# Side-chain changes in a minibinder against an Acetobacteraceae DUF3293 protein

A helical tryptophan, with arginines on neighboring turns, marks the binding site on the target, a DUF3293 domain-containing protein from Acetobacteraceae. The binder is a 68-residue minibinder. All structures here are computed, so every effect on binding is a prediction rather than a measurement.

Target sequence: MSLPHVRFLHPAPLPVGPRLARGWRLTAYAAGGAAVRLGRRSAVVDALLTAAGVRQGAFIGAWNPLSRAMPRRWNDRALARLRGLAQRGGRRCIAGRGHAAKPPWAEDHLLMLGDLRPITVLARRFRQHAILRVRLRAASRLLVLR

Starting binder sequence: MLTEEEIYEEALERLKKNVSYELFNSGFSLSDLTVDTLFSGDSDWYEEYWDFLEDNFPYYFQEIKKEQ

Computed backbone of the complex, before any changes:
């Protein structure tokens, strides 16, 4: 099975099992009144990008490093650190969220605007498995970072 | 069954027992690493030990959680 809208940054991508792939497809990412699913375009995201004068951004989190579930206190502190690093780097962020109903899942995220490369560096620093890339008038794509 | 706070404390204890040679030679004191300082505001020592903490503290937390 091919995984359209999932881009691996490494030449030898890690195996993606059916359960992980299904979870990604069922996840909604929300920020600033927008909601985006993997592989879908969002007119509200387009408006957010246009109003900010940028062509791209990404939903990025800091929760559960290396996919190790952590309590809310740890995760909130991690997201605060991510927000602080973004602010020191002059990057605009909009409070965001990733969630799914089946199985129930939710994480606070940031929609971070601008060039993707600094966002990818931050995601790796916070041991995140992937980020959801958005581009003006284009379908979202999951960028796998491991 | 341990409370969340007790799991943090035990995870730090295990982390400190398994301190790598690199952290020992960094010049920072492990006595400053407590549950309170782990969650306090911005600290130069946390940024210096970022990779170690992000890679290892969640691992030990989850190991203790599995034992419950």
């Amino acid at each position: 099975m091919s995984l359209p809208h999932v881009r691996f940054l490494h030449p030898a991508p890690l195996p993606v099992g059916p359960r992980l792939a299904r979870g990604w497809r069922l996840t909604a990412y929300a920020a600033g009144g927008a909601a985006v699913r993997l592989g879908r375009r969002s007119a509200v995201v387009d408006a957010l990008l246009t109003a900010a004068g940028v062509r791209q951004g990404a939903f990025i989190g800091a929760w559960n490093p290396l996919s190790r579930a952590m309590p809310r206190r740890w995760n909130d502190r991690a997201l605060a650190r991510l927000r602080g690093l973004a602010q020191r780097g002059g990057r605009r962020c909009i409070a965001g969220r990733g969630h799914a109903a089946k199985p129930p899942w939710a994480e606070d995220h940031l929609l971070m605007l601008g060039d993707l490369r600094p966002i990818t560096v931050l995601a790796r620093r916070f041991r995140q498995h992937a980020i959801l890339r958005v581009r003006l008038r284009a379908a979202s794509r999951l960028l796998v970072l491991r | 069954m341990l409370t969340e706070e007790e799991i943090y404390e035990e995870a730090l204890e295990r982390l400190k027992k398994n301190v790598s040679y690199e952290l020992f030679n960094s010049g920072f004191s492990l006595s400053d690493l407590t549950v309170d300082t782990l969650f306090s505001g911005d600290s130069d020592w946390y940024e210096e030990y970022w990779d170690f903490l992000e890679d290892n503290f969640p691992y030990y937390f989850q190991e203790i959680k599995k034992e419950q």

That tryptophan is Trp74 of the target. The binder meets the site mainly through its second and third helices. Each candidate changes binder residues in the parent, the best design up to that point, and is compared with it.

(1) Changing leucine 38 to tyrosine and glutamate 47 to aspartate sharply decreases predicted affinity. In helix 2, Leu38 rests against target Trp74 and makes a backbone hydrogen bond to target Arg81. Tyr38 adds a hydrogen bond to Trp74, and its backbone bonds to target Arg77 instead. Asp47, in helix 3, keeps the salt bridge to target Arg88. The binder shifts, however, and its Trp50 loses contact with target Leu85 and the Arg125 backbone, which may outweigh the new bond.

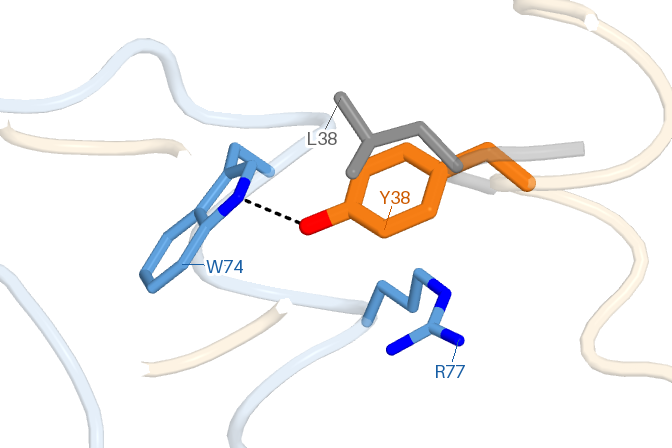
Leucine 38 to tyrosine near target Trp74 and Arg77, with the old side chain gray, the new one orange and target residues blue. Dashes in these pictures mark polar contacts in a single prediction; only those that persist from model to model count as bonds in the text.

(2) With glutamate 47 changed to glycine and phenylalanine 61 to asparagine, predicted affinity decreases steeply. No reliable bound arrangement emerges. Glycine cannot bridge to target Arg88 and tends to destabilize helices, while asparagine is a small, polar substitute for a ring that covers target Met70 and Pro71. Either change could be responsible.

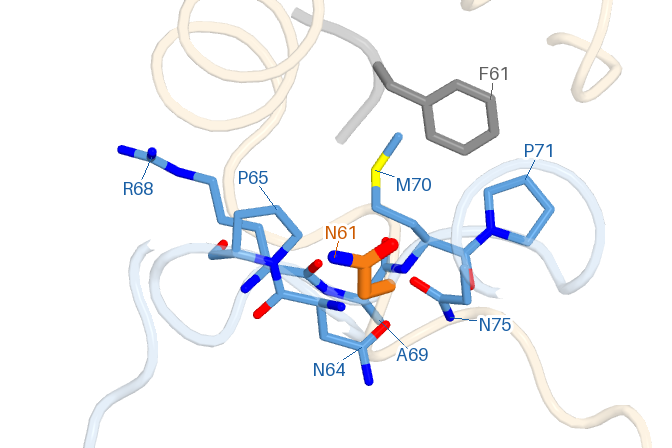
Phenylalanine 61 to asparagine, overlaid on the parent's pose near target Met70 and Pro71.

(3) Tyrosine 46 to valine and phenylalanine 57 to leucine, both in helix 3, give a large decrease in predicted affinity. Tyr46 lies along target Arg81, whereas Val46 only grazes target Arg77. Phe57 touches both Met70 and Trp74 of the target, but Leu57 reaches only Trp74. The smaller side chains appear to leave this surface underfilled, despite a new salt bridge from binder Glu47 to Arg81.

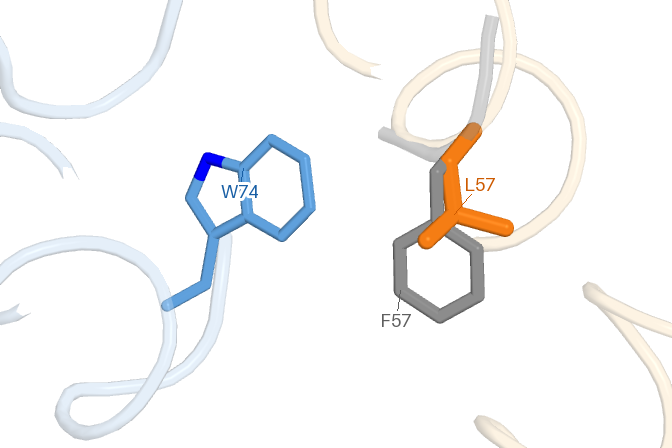
Phenylalanine 57 to leucine beside target Trp74.

(4) The next candidate changes serine 40 to tyrosine and glutamine 62 to tyrosine, and its predicted affinity decreases greatly. In the parent, the Ser40 backbone bonds to target Arg77, while Gln62 lies against target Arg68 and bonds to the backbone of target Ala69. The model cannot place the candidate with confidence. The bulky rings may crowd these close approaches.

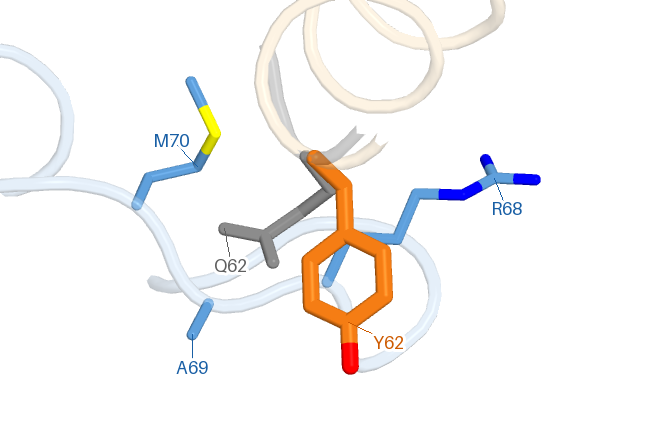
Glutamine 62 to tyrosine, overlaid on the parent's pose near target Arg68, Ala69 and Met70.

(5) Alanine 11 to valine and leucine 23 to isoleucine, both in helix 1, decrease predicted affinity sharply. The binding mode becomes uncertain, although neither parent residue has a stable contact with the target. Contacts therefore do not explain the result. Both new side chains are beta-branched and could disturb the binder's own helix or its packing.

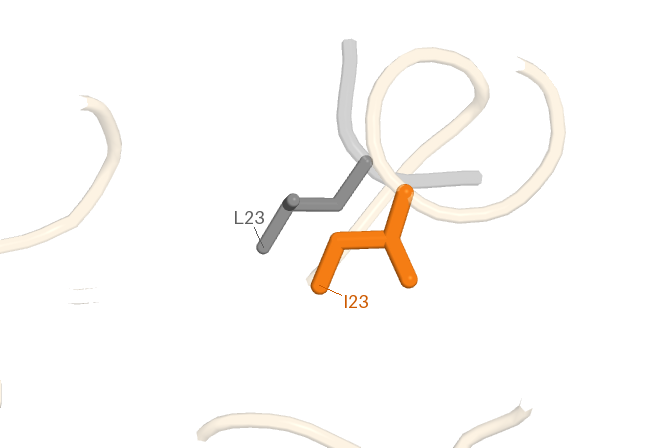
Leucine 23 to isoleucine, with no target residue close enough to be drawn.

(6) When tyrosine 46 changes to serine and tryptophan 50 to glutamine, predicted affinity decreases. Ser46 gives up the contact with target Arg81. Trp50 spans target Arg81, Leu85, Arg125 and Phe126, whereas Gln50 keeps only Arg81 from that patch and hydrogen-bonds to target Arg77. Backbone bonds from binder Leu38 and Ser40 also disappear. Removing both rings together probably exposes too much of the site.

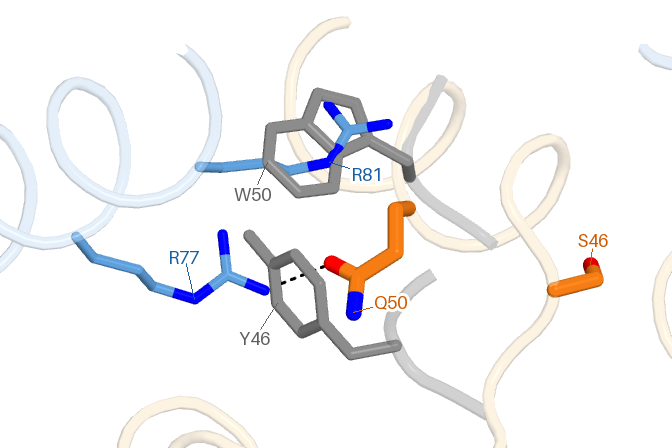
Tryptophan 50 to glutamine and tyrosine 46 to serine near target Arg77 and Arg81.

(7) Changing glutamate 47 to aspartate and tryptophan 50 to glutamine increases predicted affinity. Asp47 retains the salt bridge to target Arg88 and adds one to target Arg125. Gln50 covers less surface than tryptophan, but it hydrogen-bonds to Arg125 and stays against target Phe126. An acid and an amide plausibly suit this arginine-rich patch, with binder Tyr46 still present. Each change has appeared in a less favorable pairing, so neither earns the credit alone. This candidate becomes the parent.

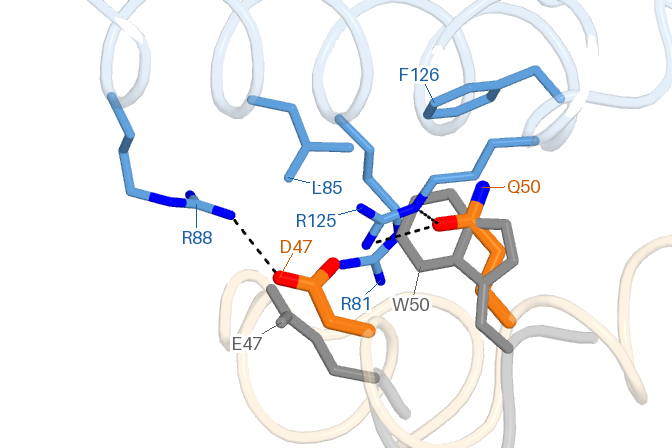
Tryptophan 50 to glutamine and glutamate 47 to aspartate near target Arg81, Arg88, Arg125 and Phe126.

(8) Glutamate 5 to tyrosine, paired with phenylalanine 57 to serine, produces a steep decrease in predicted affinity. The first change removes the charge that links helix 1 to target Arg73. The second leaves a small hydroxyl group where a ring meets target Met70 and Trp74. The resulting complex is too uncertain to show which loss matters more.

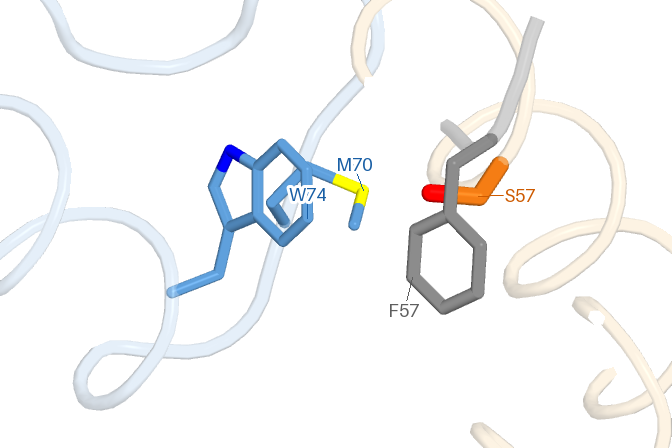
Phenylalanine 57 to serine, overlaid on the parent's pose near target Met70 and Trp74.

(9) With phenylalanine 28 changed to leucine and glutamate 54 to histidine, predicted affinity increases. Position 28 lies in a loop and has no persistent target contact in either form. In helix 3, Glu54 touches target Pro65, while His54 also reaches target Trp74 and Phe126. Binder Asp47 and Gln50 trade their salt bridge and hydrogen bond with target Arg125 for equivalents with Arg81. A flat imidazole among these target rings is a plausible source of the gain, though Leu28 may contribute indirectly. Both changes pass into the new parent, alongside Asp47 and Gln50.

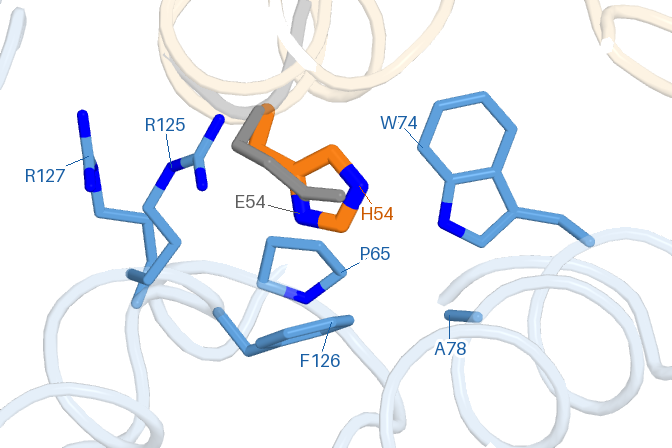
Glutamate 54 to histidine near target Pro65, Trp74 and Phe126.

(10) Leucine 38 to tyrosine and tyrosine 59 to aspartate together decrease predicted affinity by a wide margin. In this parent, Leu38 only brushes target Trp74 and Arg77, while Tyr59 in helix 3 lies against target His10 and Arg68. The candidate has no well-defined docking position. Aspartate complements arginine in charge but lacks the ring's broad surface, and the added bulk at 38 may also interfere.

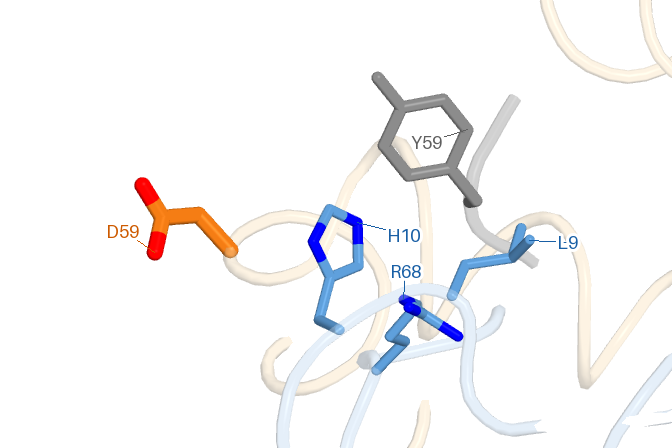
Tyrosine 59 to aspartate, overlaid on the parent's pose near target Leu9, His10 and Arg68.

(11) Changing leucine 38 to tyrosine and phenylalanine 61 to tyrosine greatly decreases predicted affinity. Tyr61 preserves the packing against target Met70 and Pro71, and Tyr38 engages target Arg77 through its side chain and backbone. The binder moves, however, separating its Glu4 from Pro71, Phe39 from target Arg73 and Gly41 from Arg77. As in candidate 1, a shift accompanies Tyr38, suggesting that the larger residue displaces the binder.

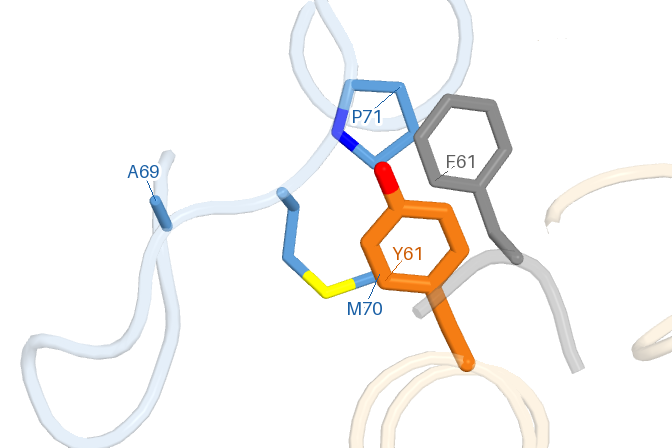
Phenylalanine 61 to tyrosine beside target Ala69, Met70 and Pro71.

(12) For leucine 38 to tyrosine combined with histidine 54 to aspartate, predicted affinity decreases. Tyr38 hydrogen-bonds to target Trp74. Asp54 keeps touching Trp74 and forms salt bridges with target Arg77 and Arg81, but loses the histidine's contacts with target Pro65 and Phe126. The binder again shifts, and its Phe39 and Gly41 lose their backbone bonds to Arg77. The added charge pairing seems insufficient to offset these losses.

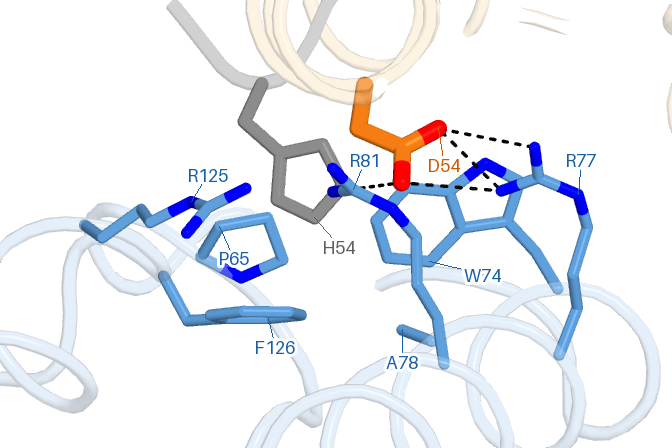
Histidine 54 to aspartate among target Pro65, Trp74, Arg77, Arg81 and Phe126.

(13) Glutamate 4 to threonine and phenylalanine 57 to glutamate yield a large decrease in predicted affinity. No dependable complex is obtained. Threonine shortens the helix 1 side chain that touches target Pro71. Glu57 would put a charge against the largely nonpolar target Met70 and Trp74, a likely penalty even on an arginine-rich site.

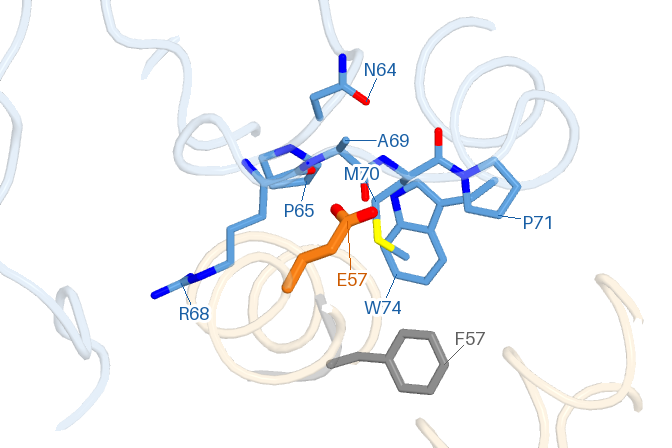
Glutamate 4's partner change, phenylalanine 57 to glutamate, overlaid on the parent's pose near target Met70, Pro71 and Trp74.

(14) With glutamate 4 changed to lysine and phenylalanine 57 to tryptophan, predicted affinity decreases sharply. The binder's placement is unresolved. Lys4 would bring positive charge toward an already positive surface, and Trp57 may be too large for the space beside target Met70 and Trp74.

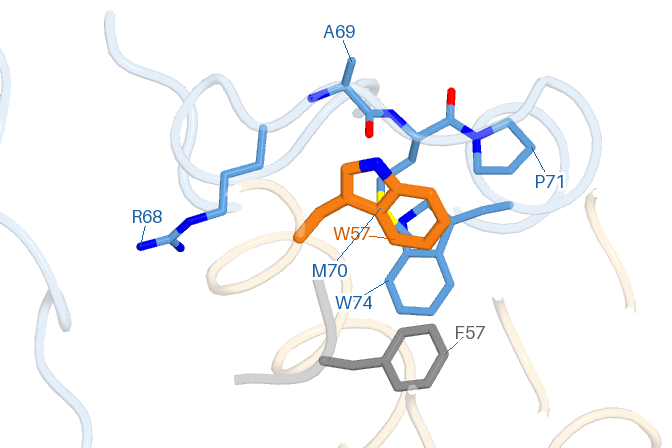
Phenylalanine 57 to tryptophan, overlaid on the parent's pose near target Met70, Pro71 and Trp74.

(15) The pair histidine 54 to aspartate and aspartate 55 to asparagine decreases predicted affinity steeply. It removes the ring that meets target Pro65, Trp74 and Phe126, and neutralizes the neighboring acid that pairs with target Arg127. The model finds no convincing binding mode, possibly because adjacent anchors on helix 3 weaken together.

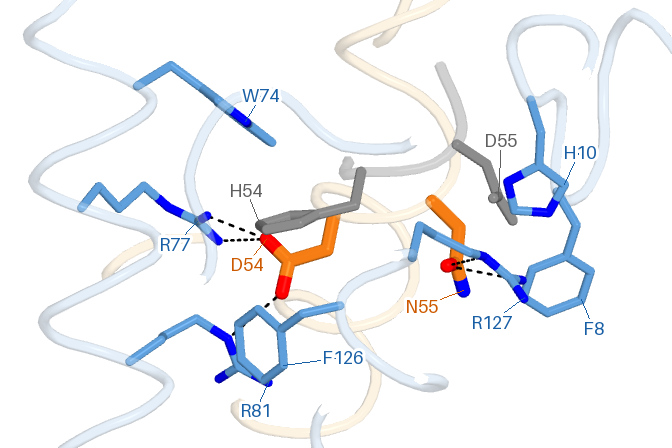
Histidine 54 to aspartate and aspartate 55 to asparagine near target Trp74, Phe126 and Arg127.

(16) Changing glutamate 22 to glutamine and phenylalanine 57 to tyrosine leads to a large decrease in predicted affinity. Glu22, in helix 1, only skims target Val6, and Tyr57 adds just a hydroxyl, yet the bound position becomes unreliable. That hydroxyl may fit poorly beside target Met70 and Trp74, or the lost negative charge may matter. The contacts do not settle the question.

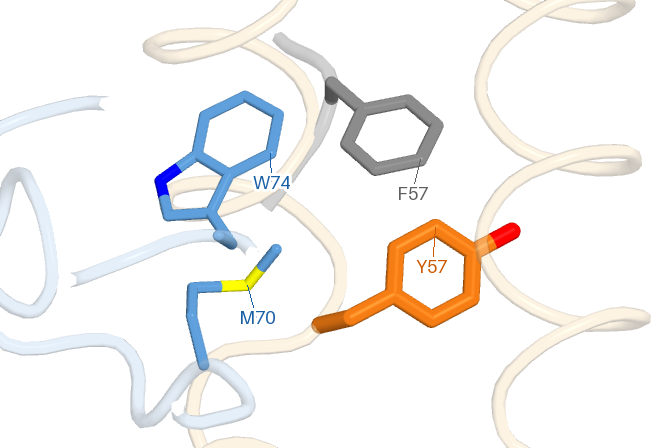
Phenylalanine 57 to tyrosine, overlaid on the parent's pose near target Met70 and Trp74.

(17) When tyrosine 8 changes to leucine and tyrosine 59 to histidine, predicted affinity decreases greatly. Tyr8, in helix 1, lightly touches target Pro71, Arg73 and Trp74, and Tyr59 covers target His10 and Arg68. Both replacements are smaller and may supply too little surface, but the modeled complex is too uncertain to confirm this.

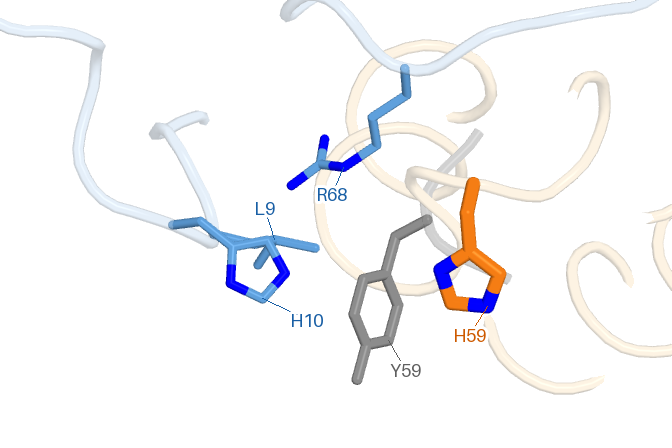
Tyrosine 59 to histidine, overlaid on the parent's pose near target Leu9, His10 and Arg68.

Candidate 9 is the best design overall. It differs from the start by Leu28, Asp47, Gln50 and His54. Its predicted affinity is much higher than that of the starting binder, and its interface is modeled with confidence.

Final binder sequence: MLTEEEIYEEALERLKKNVSYELFNSGLSLSDLTVDTLFSGDSDWYDEYQDFLHDNFPYYFQEIKKEQ

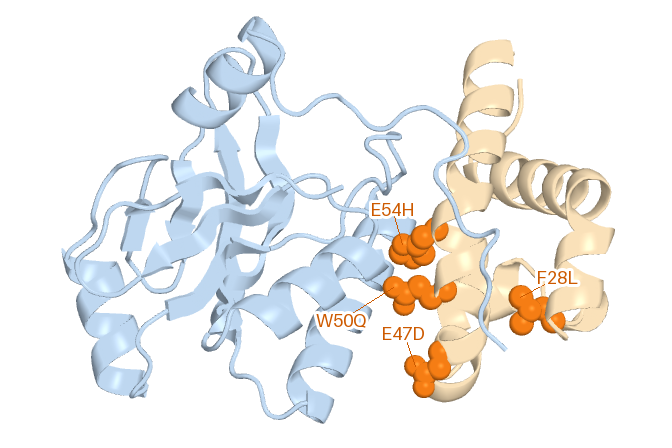
The final complex, with the target pale blue, the binder pale orange and side chains that differ from the start shown as orange spheres.

The predictions favor a binder that covers the target's nonpolar patch with rings and meets the surrounding arginines with acidic or polar groups. Because changes come in pairs, the preference at any single position remains an inference.

On the nonpolar patch, binder Phe39, His54, Phe57 and Phe61 cover target Trp74 and the nearby Pro65, Met70, Pro71 and Phe126. Position 57 appears to need phenylalanine specifically, since every candidate with a smaller, larger or more polar residue there has much lower predicted affinity. Binder Tyr46 lies against target Arg81, and Tyr59 against target His10 and Arg68, and both are best left large and aromatic.

Among the arginines, the favored design pairs binder Glu5 with target Arg73, Asp47 with Arg81 and Arg88, Asp51 with Arg125 and Arg127, and Asp55 with Arg127. Glutamine suits binder position 50 when Tyr46 and Asp47 accompany it. The backbones of binder Phe39 and Gly41 hold target Arg77.

The predictions argue against tyrosine at binder position 38, an acid in place of the rings at 54, 57 or 59, and the paired beta-branched changes in helix 1. They also disfavor gaining a hydrogen bond or salt bridge at the cost of shifting the binder away from its existing contacts.